Biochemist: What is the target?

Structural biologist: A DUF1902 domain-containing protein from Pseudonocardiaceae, possibly just one domain of the full protein. The site is mostly loops, with some strand and helix, and it mixes acidic side chains with aromatic and other nonpolar ones.

Biochemist: The target sequence is: MNSTIAIMLQFDWGTGPFWVSVDGEIPYDCCPDEINEVVPLSDELIDAVAEWDERMQRTYNDDVPQDSGIQDPEEEARWKDEGRELARRLKAEVGADVRVEYAPLGGAVEIIEG

And the starting design, a 67-residue minibinder, is: NEIKEFLDFLAEKIKSSRSKKELREIHQILRALRKEVWKRGKSPESIEDFRRIFNLLKEIQKKLKSQ

Structure prediction before any mutation:
């Protein structure tokens, strides 16, 4: 009997980018160096997600956290689109049995179809 | 104020918890609270609350890895 796994790709400050739910339990954040313990992903995808996450994490302004973020709106939009593409790649690698979602920063959760 | 009292309560729960489920619930609560603090602007109080929540989220992450 196999566990039911769902993964959401989601940026949040100070968390990992992979949000894992096992058997319908409350999701937890999973860092790129931990995700292969849950599902086998290619190094290329893991590295791409890590770079995507770090690009936004680096903008964290510890002095005024509310000023954090990619300041150029066009760059931010491209970053969000890149996250959506990474979620599609994630779905392609994990297949039909793992539910995949993408939560764009500031937007609604999107189900990523296989 | 109410946020600081709530954060004190949650910080104590994080320290004492032996439950991964409880820690994950607190993590979700803190993330939701941080979204509300984000909306309140850049007052020194809001900045401090945001920083404290950030550190508590990291503390939960470390504790979950050690269990």
């Amino acid at each position: 009997m196999n566990s039911t796994i769902a993964i959401m790709l989601q940026f949040d400050w100070g968390t990992g980018p992979f949000w894992v739910s096992v058997d319908g339990e409350i999701p937890y954040d999973c860092c790129p160096d931990e995700i292969n313990e849950v599902v086998p992903l290619s190094d290329e995808l893991i590295d791409a997600v890590a770079e995507w996450d770090e690009r936004m994490q680096r903008t964290y302004n510890d002095d005024v956290p509310q000023d954090s973020g990619i300041q150029d709106p066009e760059e931010e939009a491209r970053w969000k689109d890149e996250g959506r593409e990474l979620a599609r790649r994630l779905k392609a690698e994990v297949g039909a049995d793992v539910r995949v979602e993408y939560a764009p920063l500031g937007g609604a959760v999107e189900i990523i179809e296989g | 104020n109410e946020i600081k009292e709530f954060l004190d309560f949650l910080a104590e729960k994080i320290k004492s918890s032996r439950s991964k489920k409880e820690l994950r619930e607190i993590h979700q609560i803190l993330r939701a609270l941080r979204k509300e603090v984000w909306k309140r602007g850049k007052s020194p109080e809001s900045i401090e609350d945001f920083r404290r929540i950030f550190n508590l989220l990291k503390e939960i992450q470390k504790k979950l890895k050690s269990q």

How do they meet?

Structural biologist: The binder uses its second and third helices and the loop between them. All the structures and binding effects here are predictions, so they may be mistaken. Each mutant carries one swap and is compared with the parent, the best design so far.

Biochemist: What does glutamine 28 to isoleucine do in the binder?

Structural biologist: It scores far below the parent. On the second helix, Gln28 rests against the target's Ile26, which isoleucine only grazes. The binder's Arg51 also trades a hydrogen bond to the target's Asp63 backbone for a salt bridge with Asp62. Pairing isoleucines sounds attractive, but the shorter, branched side chain probably lacks the reach.

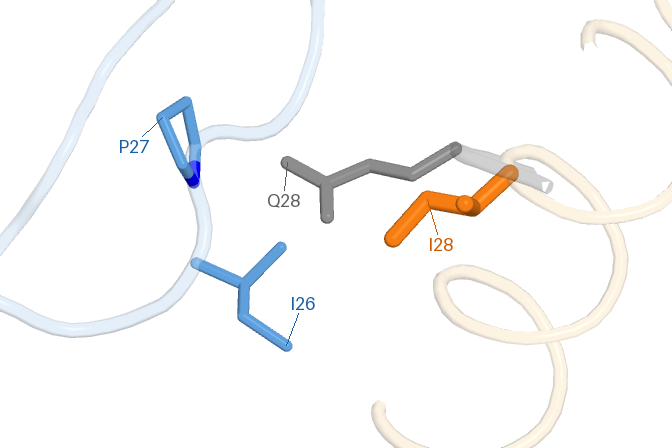
Glutamine 28 to isoleucine beside the target's Ile26 and Pro27, with the old side chain gray, the new one orange and target residues blue. Here and below, any dashes link polar atoms that lie close in one sampled model; a bond that most other predictions lack is treated as absent in the text.

Biochemist: And glycine 41 to tyrosine?

Structural biologist: That swap is expected to hurt. Gly41 lies in the binder's connecting loop, where its backbone hydrogen-bonds to the target's Gln66. Tyrosine loses that bond and finds no lasting contact of its own.

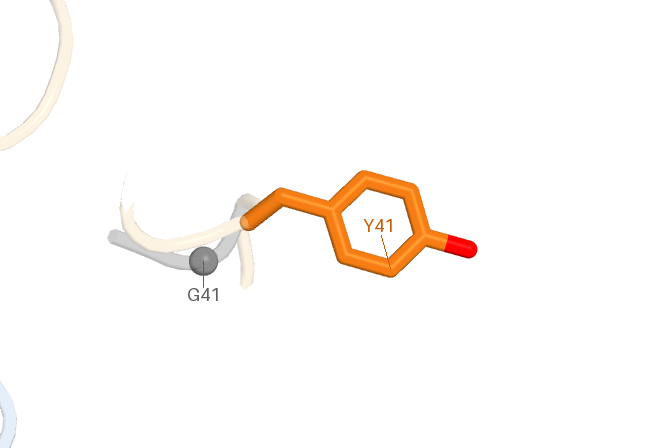
Glycine 41 to tyrosine, with no target residue near enough to draw.

Biochemist: What about glycine 41 to threonine?

Structural biologist: It also scores below the parent. Threonine merely brushes the target's Gln66, and the backbone bond is gone again. The binder's Ser46 picks up a hydrogen bond to Gln66, apparently without making up the difference.

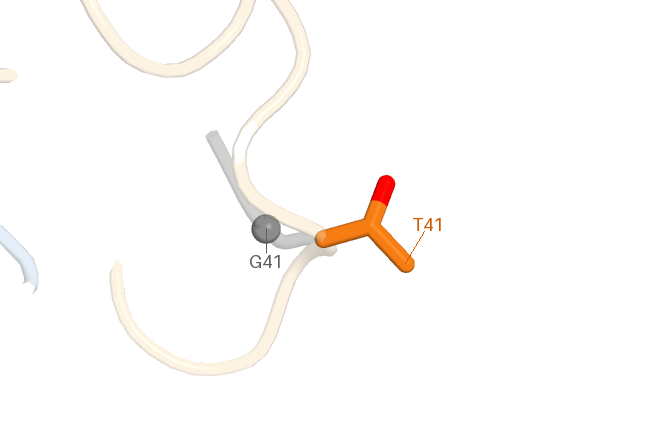
Glycine 41 to threonine, with no target residue within drawing range.

Biochemist: How does arginine 51 to tyrosine fare?

Structural biologist: Below the parent. From the third helix, Arg51 hydrogen-bonds to the backbone of the target's Asp62 and Asp63. Tyrosine keeps those bonds and also leans on Asp62. Elsewhere, though, the binder's His27 leaves the target's Trp19, and its Lys58 leaves the target's Gly14. Those losses may be the cost, along with removing a positive charge beside an acidic loop.

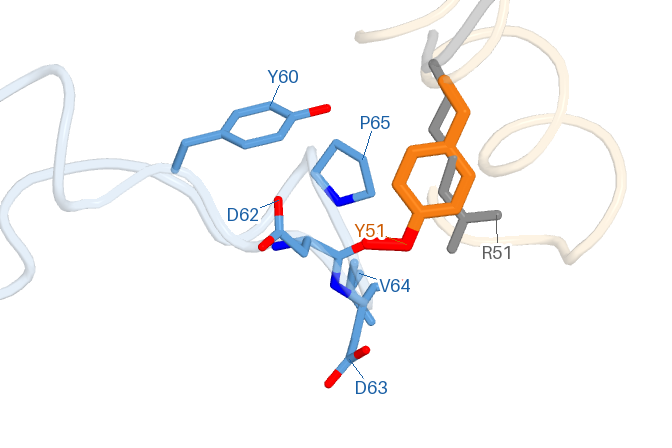
Arginine 51 to tyrosine, with the target's Tyr60 and Asp62 through Pro65.

Biochemist: Arginine 34 to proline?

Structural biologist: This mutant scores far below the parent. Arg34, on the second helix, forms a salt bridge with the target's Asp12, hydrogen-bonds to the backbone of Trp13 and lies against that tryptophan. With proline, the prediction cannot place the binder reliably, so I can't describe new contacts. Proline offers no charge or hydrogen-bond donor, and it probably disturbs the helix too.

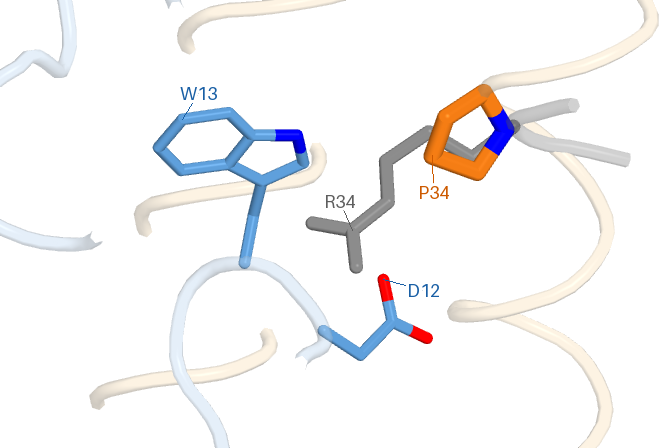
Arginine 34 to proline, with the target's Asp12 and Trp13.

Biochemist: What happens with phenylalanine 54 to leucine?

Structural biologist: It is expected to hurt. Phe54, on the third helix, nestles against the target's Trp13, Gly14 and Tyr60. Leucine still meets the aromatics but misses Gly14. The binder's Arg34 stops lying against Trp13 and its Lys58 loses Gly14, although Arg51 gains a salt bridge to the target's Asp62. The broad ring seems to fill this space better.

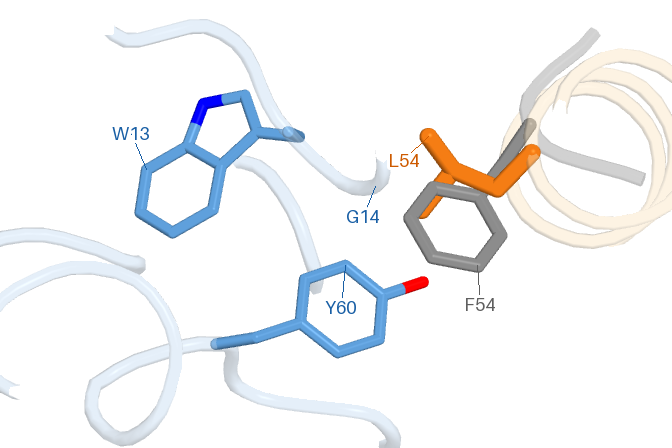
Phenylalanine 54 to leucine, with the target's Trp13, Gly14 and Tyr60.

Biochemist: And lysine 42 to leucine?

Structural biologist: The score falls below the parent's. In the binder's loop, Lys42 lies along the target's Val64 and Gln66 and forms a salt bridge with Asp67. Leucine preserves the packing but cannot pair with the acid. The binder also loses Gly41's bond to Gln66 and Ile47's contact with Val64, so the charge may help hold this corner in place.

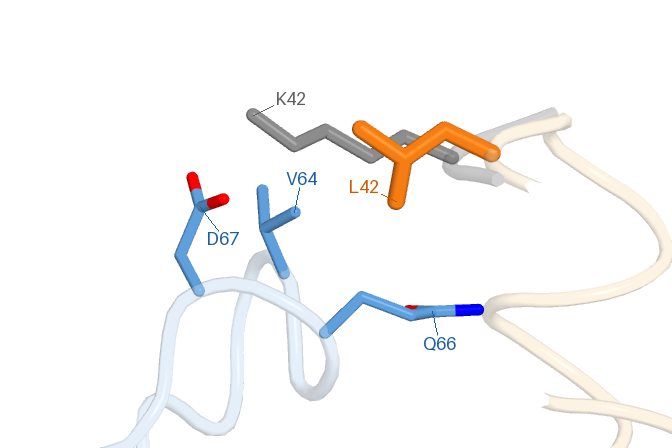
Lysine 42 to leucine, with the target's Val64, Gln66 and Asp67.

Biochemist: What of glycine 41 to alanine?

Structural biologist: Alanine scores below the parent as well. It only skims the target's Gln66, without the backbone bond. Since large, branched and tiny side chains all lose that bond, I infer that the loop needs a backbone shape that comes most easily to glycine.

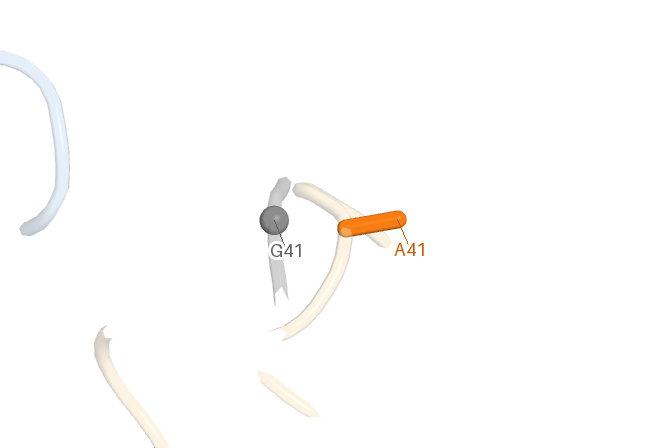
Glycine 41 to alanine, with no target residue close enough to appear.

Biochemist: How about leucine 57 to isoleucine?

Structural biologist: It scores far above the parent and becomes the new parent. Leu57, on the third helix, has no persistent target contact, and isoleucine only just reaches the target's Thr15. The gains appear elsewhere, as new hydrogen bonds: the binder's Gln28 to the target's Pro27 backbone, Arg31 to the target's Gln10, and Lys58 to the target's Gly14 backbone. Perhaps the different branching adjusts how the helices sit, lining up polar groups already present.

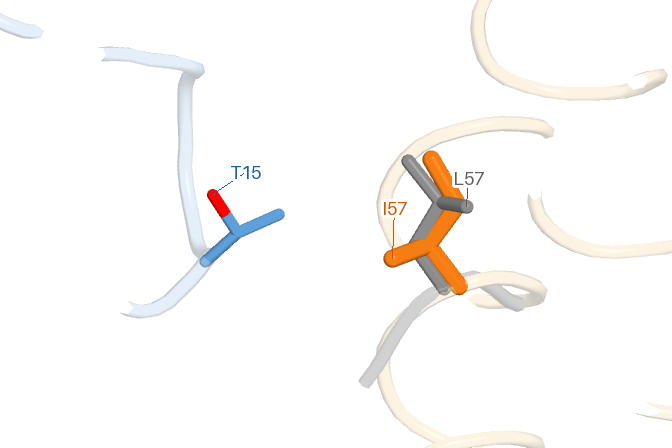
Leucine 57 to isoleucine, with the target's Thr15.

Biochemist: With Ile57 in place, what does arginine 31 to threonine do?

Structural biologist: It is expected to hurt badly. From the second helix, Arg31 hydrogen-bonds to the target's Gln10, forms a salt bridge with Asp12 and rests on Trp19. Threonine keeps only a faint touch on Asp12, presumably being too short and lacking the charge. The backbone bonds that the binder's Gln28 and Lys58 make to the target also vanish. Gln28 settles against the target's Ile26 and Arg51 pairs with its Asp62, to little apparent benefit.

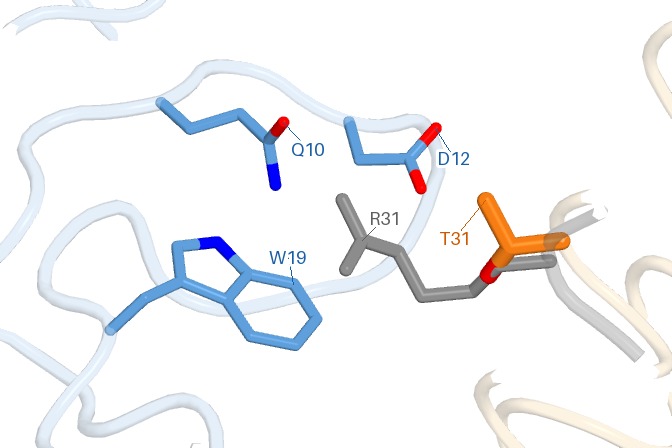
Arginine 31 to threonine, with the target's Gln10, Asp12 and Trp19.

Biochemist: Arginine 24 to glutamine?

Structural biologist: That one scores below the parent. Arg24, also on the second helix, lies across the target's Ile26 and Tyr28. Glutamine retains Tyr28 but loses Ile26, which suggests that covering both matters.

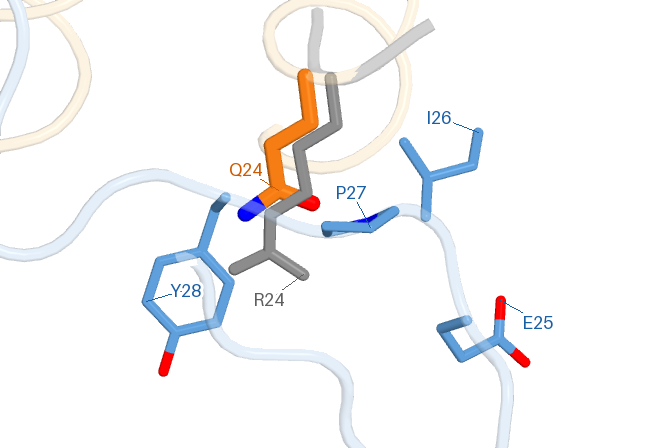
Arginine 24 to glutamine, with the target's Glu25 through Tyr28.

Biochemist: What does lysine 42 to leucine do in the Ile57 parent?

Structural biologist: It is expected to hurt here too. Leucine again keeps the target's Val64 and Gln66 and gives up the salt bridge with Asp67. This time the distant loss is the bond from the binder's Lys58 to the target's Gly14. The missing salt bridge is common to both backgrounds, making it the likelier cause.

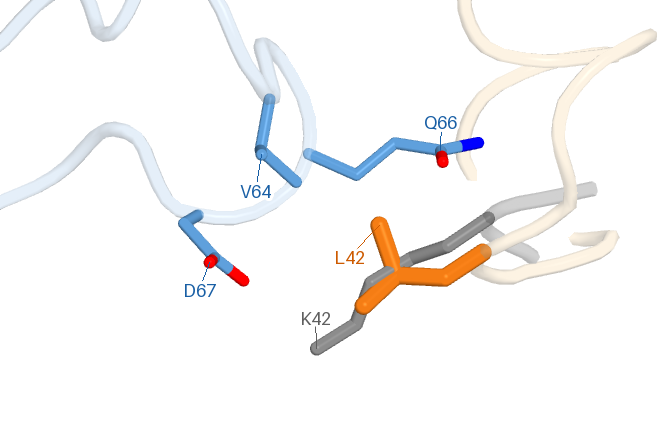
Lysine 42 to leucine in the Ile57 parent, with the target's Val64, Gln66 and Asp67.

Biochemist: And arginine 34 to tyrosine?

Structural biologist: Tyrosine scores below the parent. It sits against the target's Asp12 and Trp13 and hydrogen-bonds to Asp12, but arginine's salt bridge and its bond to the Trp13 backbone are gone. A neutral ring appears to do only part of arginine's job.

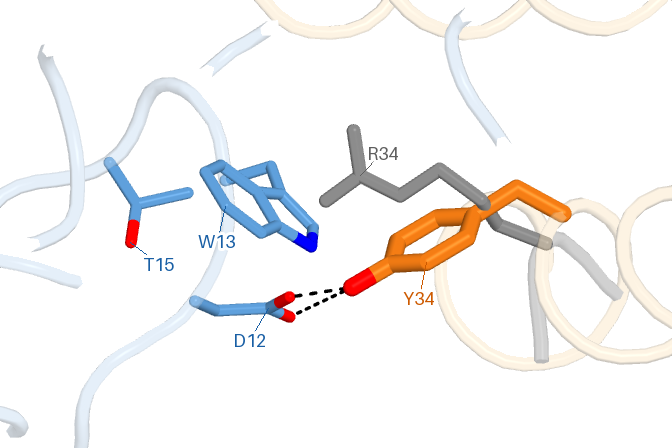
Arginine 34 to tyrosine, with the target's Asp12, Trp13 and Thr15.

Biochemist: How does arginine 24 to histidine compare?

Structural biologist: It scores about level with the parent, which stays as it is. Histidine covers the target's Ile26 and Tyr28 just as arginine does, and the binder's His27 gains contact with the target's Asp29. Histidine is usually neutral, so set beside the glutamine mutant, this suggests that coverage counts for more than charge here.

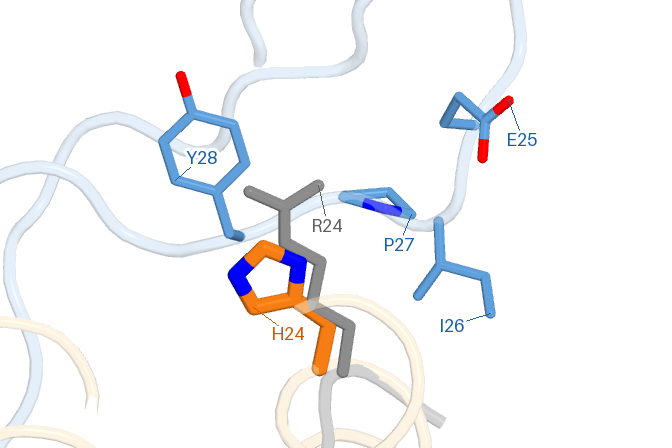
Arginine 24 to histidine, with the target's Glu25 through Tyr28.

Biochemist: What about lysine 65 to phenylalanine?

Structural biologist: The mutant lands far below the parent. Near the end of the third helix, Lys65 forms a salt bridge with the target's Glu34. Phenylalanine touches that glutamate but offers it no countercharge. The binder's Lys58 and Gln61 also lose their bonds to the target's Gly14 backbone, so the salt bridge may anchor this end of the helix.

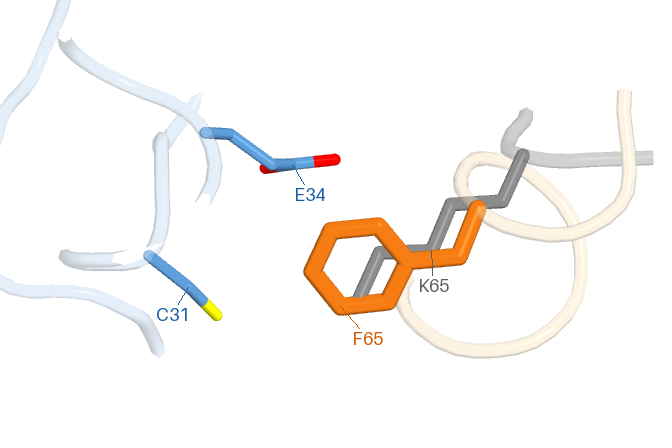
Lysine 65 to phenylalanine, with the target's Cys31 and Glu34.

Biochemist: Phenylalanine 50 to glutamate?

Structural biologist: That swap is expected to help, and it joins Ile57 in the parent. Phe50, on the third helix, sits against the target's Tyr60 and Pro65. Glutamate keeps the Pro65 contact and hydrogen-bonds to Tyr60. A tyrosine hydroxyl is a good partner for a carboxylate, and that specific bond plausibly outweighs the lost ring, even on an acidic target.

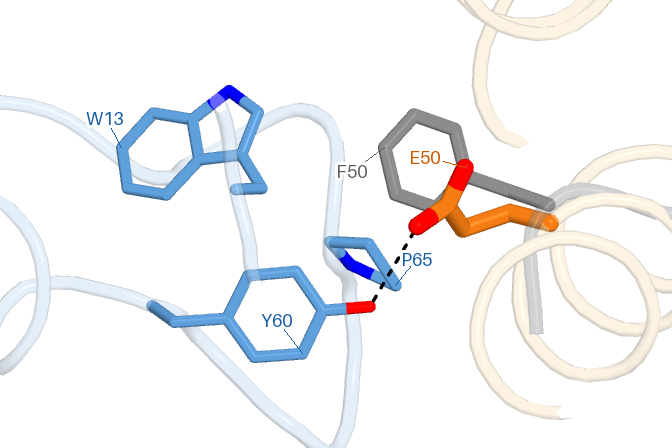
Phenylalanine 50 to glutamate, with the target's Trp13, Tyr60 and Pro65.

Biochemist: What does glutamate 25 to aspartate do in the binder?

Structural biologist: It scores far below the parent. The binder's Glu25, on the second helix, rests against the target's Ile26, which aspartate scarcely reaches. The binder's Arg24 loses Ile26 too, along with a salt bridge it makes in this parent to the target's own Glu25, and Arg31 loses its bond to the target's Gln10. The binder's Gln28 and Lys65 gain packing against the target's Ile26 and Glu34, respectively. The charge is unchanged, so the missing methylene probably unsettles this patch.

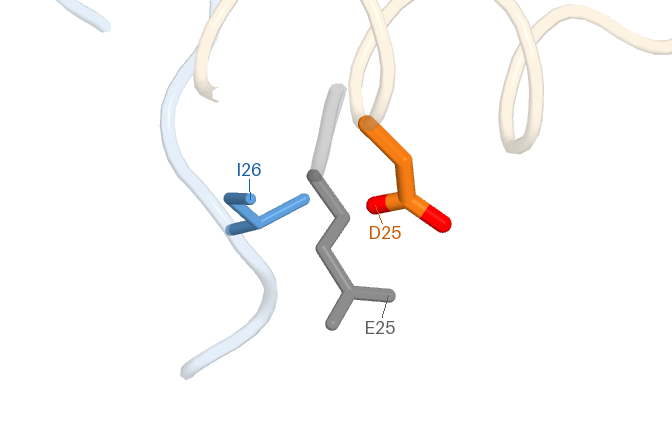
The binder's glutamate 25 to aspartate, with the target's Ile26.

Biochemist: And arginine 31 to valine?

Structural biologist: It is expected to hurt a great deal. Valine hardly meets the target's Asp12 and gives up arginine's salt bridge there, its bond to Gln10 and its contact with Trp19. The binder's Lys58 again loses its bond to the target's Gly14. As with threonine, a short, uncharged side chain seems unable to span these partners.

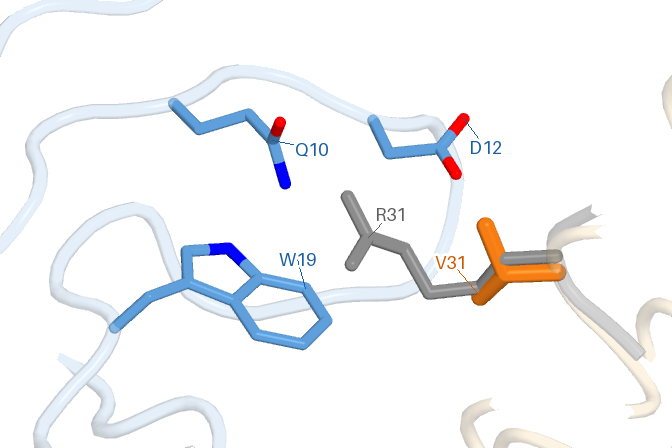
Arginine 31 to valine, with the target's Gln10, Asp12 and Trp19.

Biochemist: Which design comes out best overall?

Structural biologist: The one carrying leucine 57 to isoleucine and phenylalanine 50 to glutamate. It scores far above the starting design, and its interface is predicted with confidence.

Its sequence is: NEIKEFLDFLAEKIKSSRSKKELREIHQILRALRKEVWKRGKSPESIEDERRIFNLIKEIQKKLKSQ

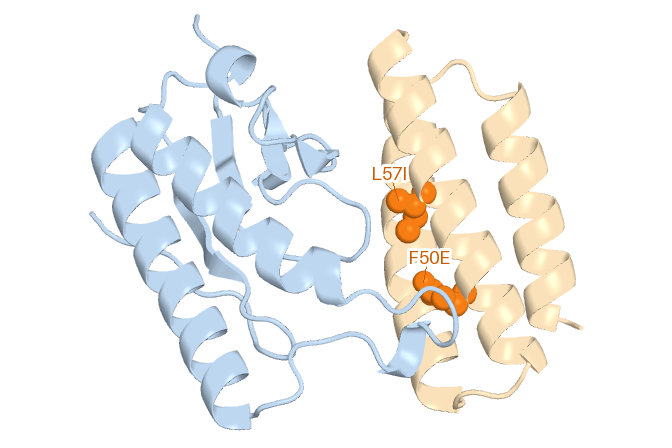
The final complex, with the target pale blue, the binder pale orange and the side chains that differ from the start as orange spheres.

Biochemist: So what does this target want from a binder?

Structural biologist: The predictions favor long, positive side chains facing its acids: the binder's Arg31 and Arg34 at the target's Asp12, Lys42 at Asp67, Lys65 at Glu34, and Arg51 beside Asp62 and Asp63. They favor an aromatic ring at binder position 54, against the target's Trp13, Gly14 and Tyr60, and glutamate at 50 to hydrogen-bond with that tyrosine.

Around the target's Ile26 and Pro27, reach seems to matter, with the binder's Glu25 and Gln28 preferred and either arginine or histidine at 24. Glycine at 41 appears to let the loop bond to the target's Gln66, while isoleucine at 57 seems to support hydrogen bonds elsewhere. The binder's Trp38, His27, Ile47, Lys58 and Gln61 also contact the target, but no swap tests them.

The predictions argue against trading salt bridges for nonpolar contact, shortening side chains that only just reach their partners, adding a side chain at 41, or putting proline into the second helix.